Scientist: The site on this GCN5-related N-acetyltransferase from Sebaldella is mostly beta strand, with backbone groups that need hydrogen-bond partners and side chains ranging from greasy to charged. How does a 78-residue minibinder satisfy both?

The target sequence is MEKISETERLVIKEVTYEDFDNLSVMLKDLEVMYAWEHSFSDEEVKEWIDNNIKSYREDGTGYFTIIEKESGRFAGQAGLHYSVVQDKRILEIGYIFMKEFWNKGYAYEAAMFFIKQAFHKMEEKEIYALIRPENYRSSGLAEKLGFNKISSFVKRYKEKDMIHDIYILKKDSK

The starting binder is MTRLQFVRAAERVLREHGVTPVQIDRLDADEELTDPADIDRRIEVVARAGAPYVPSPRAAEALLEALRREVRAARRRS

Colleague: Its short strand pairs with the target's Ser152 and Val154, its second helix covers the target's Ile163, and a loop meets the target's Arg156. All structures here, and every gain, loss or tie, are computed rather than measured.

Scientist: What does the replacement R3Q do in the binder's first helix?

Colleague: The modelled interaction gets much weaker. Arg3 lies against the target's Arg156, despite their like charges, and forms a salt bridge with the target's Asp161. Gln cannot keep that bridge, but the variant has no reliable placement, so the cause is uncertain.

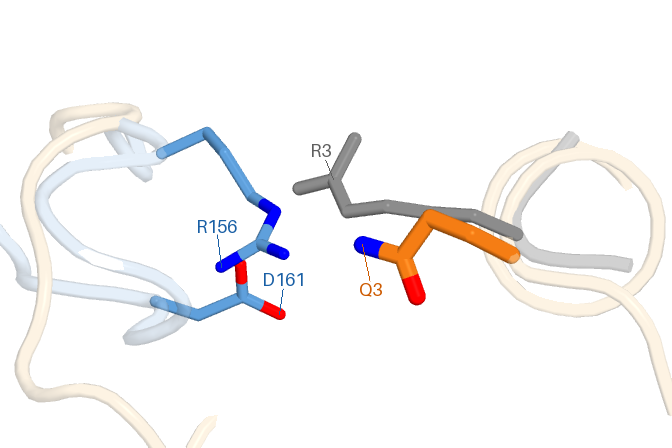
R3Q overlaid on the earlier pose near Arg156 and Asp161, with the old side chain gray, the new one orange and target residues blue. Here and below, any dashes link polar atoms that lie close in one sampled model; the text follows the consensus of the predictions, so the two can differ.

Scientist: And E31H/R42K, in the loop and second helix?

Colleague: That pair is predicted to destabilize the complex severely, leaving its geometry uncertain. The binder's Glu31 and Arg42 form salt bridges with the target's Arg156 and Asp161, respectively. Losing the acid may hurt, but this round cannot separate the replacements.

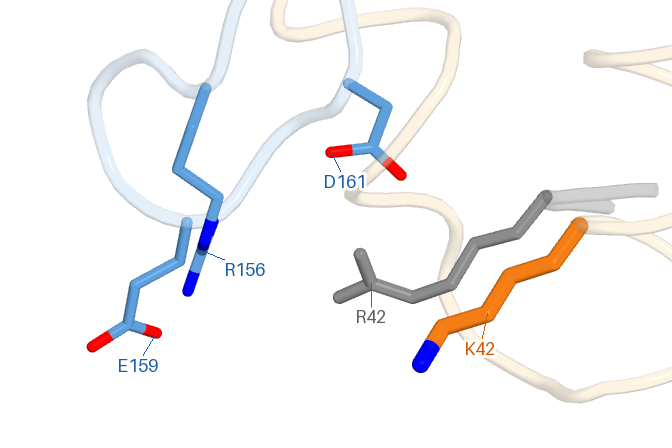
R42K overlaid on the earlier pose near the target's Arg156, Glu159 and Asp161.

Scientist: What about Q23L/I24L in the binder's strand?

Colleague: The modelled interaction gets stronger, making this the best design so far. Leu23 keeps the backbone pairing and adds contact with the target's Phe153. Leu24 still rests on the target's Val154, and its backbone now bonds to the target's Gln86. The binder's Tyr53 also gains a bond to the target's Ser152 backbone. Extra nonpolar contact and hydrogen bonding plausibly help, though neither leucine earns sole credit.

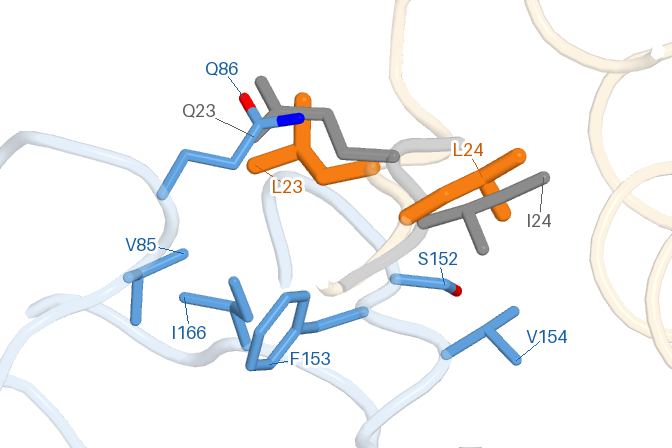
Q23L/I24L with target residues including Gln86, Ser152, Phe153 and Val154.

Scientist: Building on that, how does L24W fare?

Colleague: The modelled interaction weakens sharply, and no dependable pose emerges. Tryptophan may be too bulky for the space Leu24 occupies against the target's Val154.

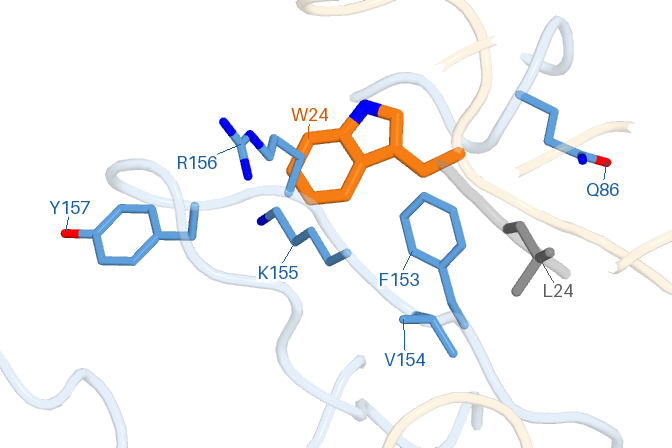
L24W overlaid on the earlier pose near the target's Gln86, Phe153 and Val154.

Scientist: And L23V?

Colleague: Valine is predicted to destabilize the complex. It touches the same target residues as leucine, but the binder's Leu24 loses its backbone bond to the target's Gln86. The shorter, beta-branched side chain may seat the strand differently.

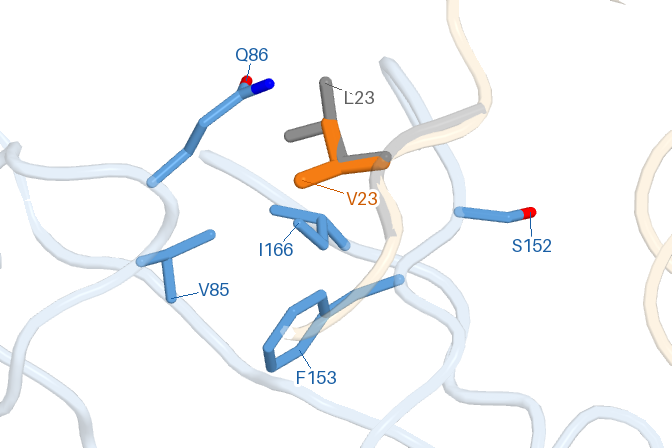
L23V beside the target's Val85, Gln86 and Phe153.

Scientist: What happens with L23M/E31W?

Colleague: The modelled interaction becomes far weaker, with no trustworthy arrangement. Flexible methionine replaces the leucine against the target's Phe153, while tryptophan cannot form Glu31's salt bridge to the target's Arg156. Either could be responsible.

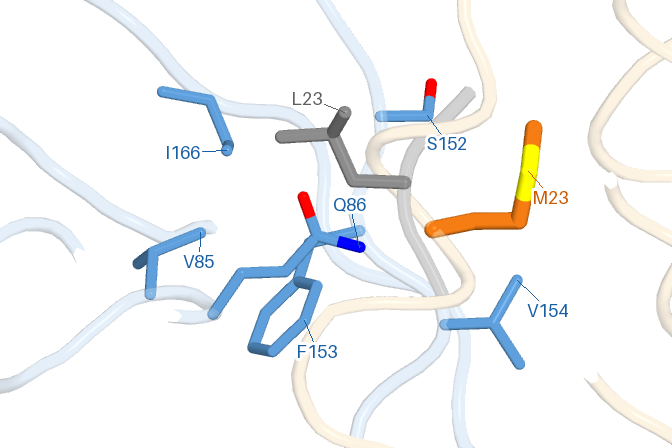
L23M overlaid on the earlier pose near the target's Gln86 and Phe153.

Scientist: How about Y53L in the second helix?

Colleague: A large destabilization is predicted, and the binder's position becomes unclear. Tyr53 lies against the target's Ser151 and Ser152 and hydrogen-bonds to the latter. Leucine has no polar tip, which suggests that bond matters.

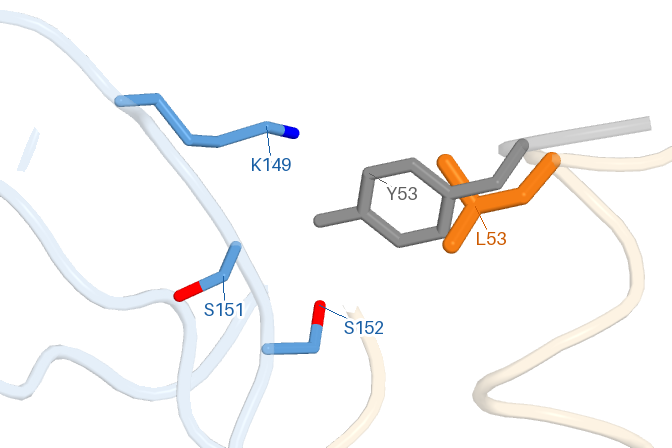
Y53L near the target's Lys149, Ser151 and Ser152.

Scientist: What does R3N do?

Colleague: It is predicted to stabilize the complex, and joins the leucines in the best design so far. Asn3 only grazes the target's Arg156 and gives up the bridge to the target's Asp161, which the binder's Arg42 now lies against. The binder's Asp28 loses its bridge to Arg156. Relief of charge repulsion could help, but Gln also removes that charge, albeit in the starting design. The contacts do not explain their opposite results.

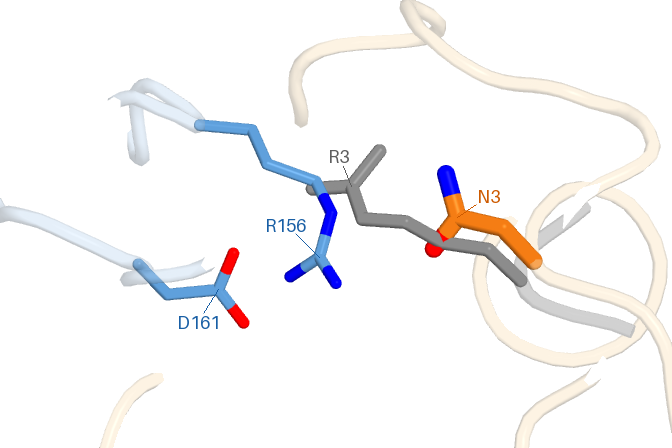
R3N near the target's Arg156 and Asp161.

Scientist: And E11Q/L33F/R42K together?

Colleague: Here the modelled interaction gets weaker. In the first helix, Gln11 loses Glu11's hydrogen bond to the target's Gln86. In the loop, Phe33 makes no lasting target contact, where leucine skims Arg156. Lys42 keeps the bridge to the target's Asp161. The binder's Val45 gains contact with the target's Val154, but Tyr53 loses its bond to the target's Ser152 backbone. The lost bonds may outweigh the gain.

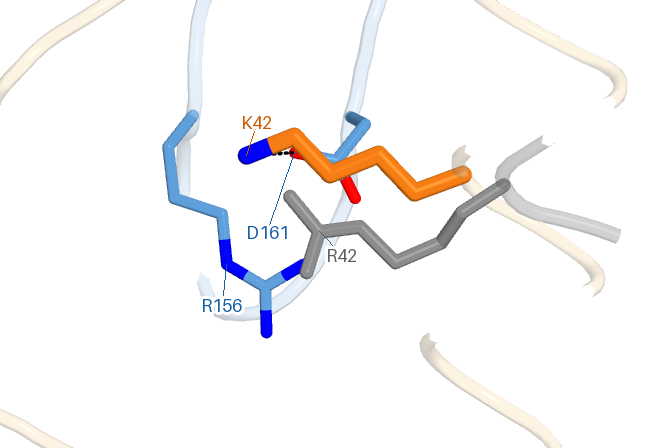
R42K with the target's Arg156 and Asp161.

Scientist: What comes of D28Q/V45Y?

Colleague: They are predicted to destabilize the complex greatly, leaving no credible pose. The binder's Asp28 only brushes the target's Arg156, whereas Val45 sits against the target's Asp161 and Ile163. Crowding by tyrosine is plausible, but is not tested alone.

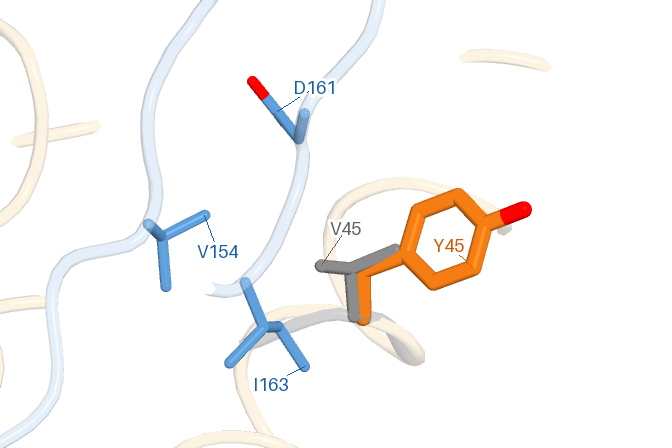
V45Y overlaid on the earlier pose near the target's Val154, Asp161 and Ile163.

Scientist: How does N3Y/P21D/V45T turn out?

Colleague: The modelled interaction strengthens, so all three carry forward. Tyr3 lies against the target's Arg156, and the backbones of the binder's Leu27 and Asp28 now hydrogen-bond to that arginine. Asp21, just before the strand, and Thr45 keep their predecessors' contacts. An aromatic ring can suit arginine's flat, charged end, though the credit belongs to the group.

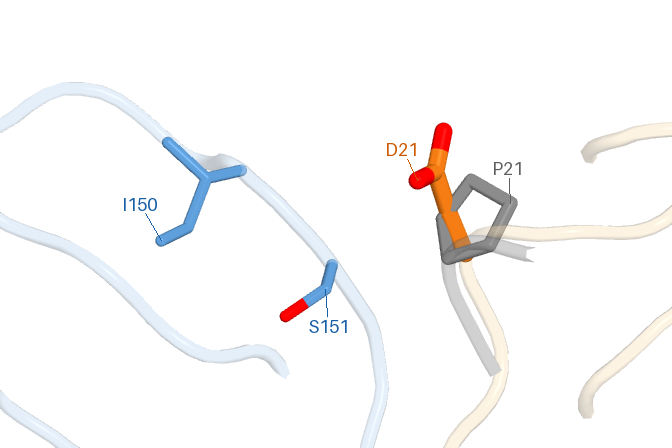
P21D beside the target's Ile150 and Ser151.

Scientist: From there, what about Y3F/D21I/L27P?

Colleague: The modelled interaction gets much weaker. Phe3 still contacts the target's Arg156, but Ile21 loses the backbone bond to the target's Ser152, as does Tyr53's side chain. Pro27 leaves the target, and the backbone bonds from binder positions 27 and 28 to Arg156 vanish. Proline may reshape the loop, though the damage could be shared.

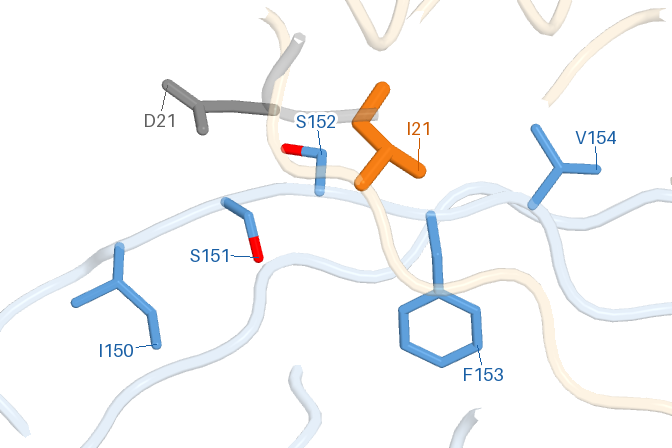
D21I near the target's Ile150, Ser151 and Ser152.

Scientist: And D21R/L33W?

Colleague: The prediction is a less stable complex. Arg21 keeps the old contacts and adds a bond to the target's Ile150 backbone, while Trp33 just skims the target's Arg156 and Asp161. However, the binder's Leu27 and Asp28 lose their backbone bonds to Arg156, which may cost more.

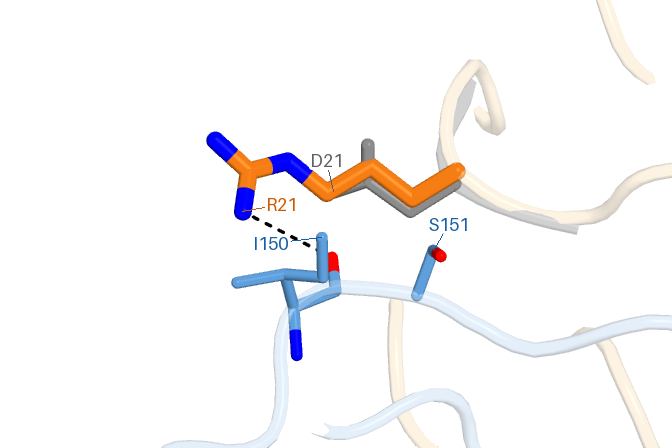
D21R beside the target's Ile150 and Ser151.

Scientist: What does L23Q/R42Q give?

Colleague: It gives a far weaker modelled interaction and no settled pose. Restoring Gln23 removes the leucine against the target's Phe153, and neutral Gln42 cannot form a salt bridge with the target's Asp161. Both losses could contribute.

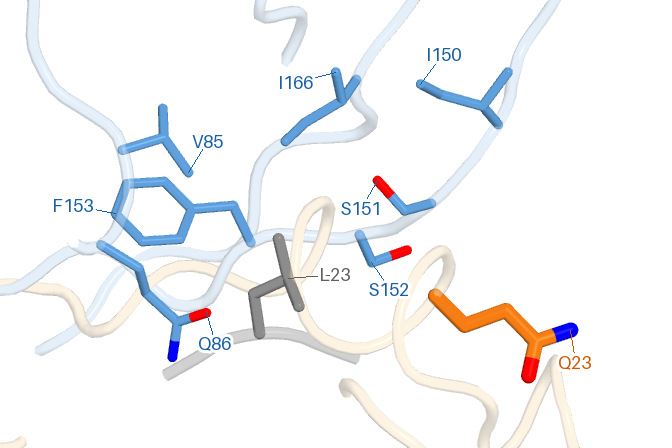
L23Q overlaid on the earlier pose near the target's Gln86, Ser152 and Phe153.

Scientist: How about L23Y/R48K?

Colleague: This pair is predicted to destabilize the complex. In the second helix, Lys48 touches the target's Ile163 as arginine does. Tyr23 trades the target's Phe153 for Ser151, and the binder's Leu24 loses its bond to the target's Gln86. That loss echoes L23V, hinting that position 23 sets how the strand sits.

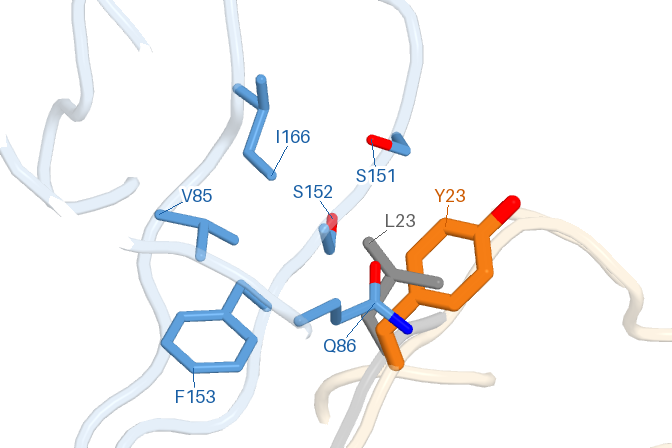
L23Y with the target's Gln86, Ser151 and Phe153.

Scientist: And D28E in the loop?

Colleague: The modelled interaction is essentially unchanged, so Asp28 stays. Either residue bonds to the target's Arg156 through its backbone, which probably makes the extra length unimportant.

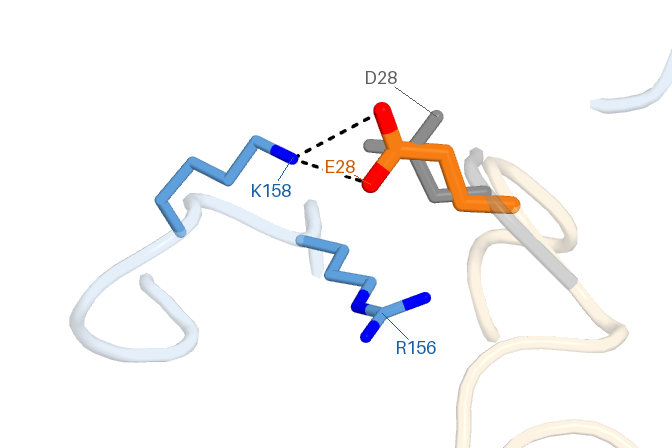
D28E near the target's Arg156 and Lys158.

Scientist: What about L4A/L27E/Y53R?

Colleague: Predicted stability stays about level, and none is adopted. The binder's position 4, in the first helix, makes no lasting target contact either way, and Glu27 keeps the backbone bond to the target's Arg156. Arg53 still hydrogen-bonds to the target's Ser152, though it loses tyrosine's other contacts there. Alongside Y53L, this suggests a long, polar side chain suits that position, although the other replacements could mask a cost.

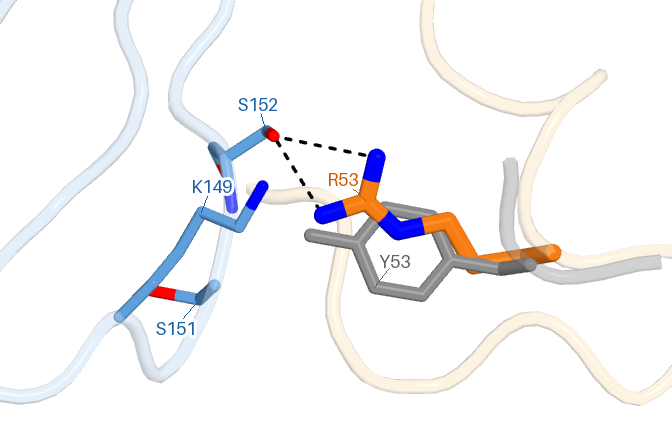
Y53R near the target's Lys149, Ser151 and Ser152.

Scientist: Which design is best overall?

Colleague: The one carrying R3Y/P21D/Q23L/I24L/V45T relative to the start. Its modelled interaction is far stronger than the starting design's, and its interface is confidently predicted.

Its sequence is MTYLQFVRAAERVLREHGVTDVLLDRLDADEELTDPADIDRRIETVARAGAPYVPSPRAAEALLEALRREVRAARRRS

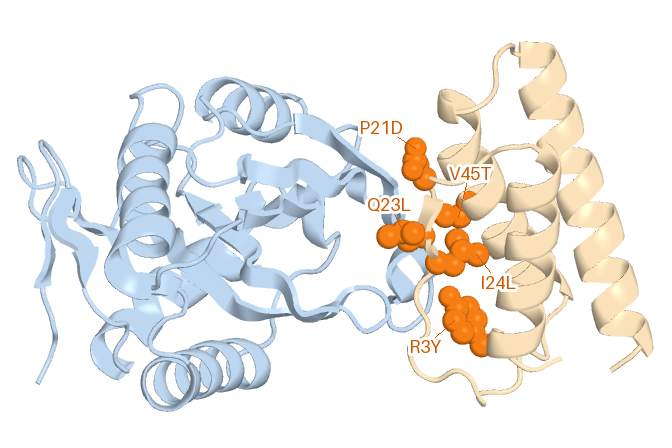
The whole final complex, with the target pale blue, the binder pale orange and side chains that differ from the start as orange spheres.

Scientist: So what does this target want from a binder?

Colleague: The predictions favor backbone pairing from binder positions 21, 23 and 25 to the target's Ser152 and Val154, with leucines at 23 and 24 against the target's Phe153, Gln86 and Val154. Around the target's Arg156, they favor Tyr3, acidic Glu31 and a loop offering backbone bonds from 25, 27 and 28. In the second helix, they favor a positive residue at 42 for the target's Asp161, a compact one at 45 joining Arg48 and Ala49 over the target's Ile163, and a long hydrogen-bonding side chain at 53 for Ser152.

They disfavor Gln3, Val23, Trp24 and Leu53, each tested alone. Tyr23, Pro27, Tyr45 and removal of the charge at 31 or 42 also look risky, though that evidence comes only from combined replacements.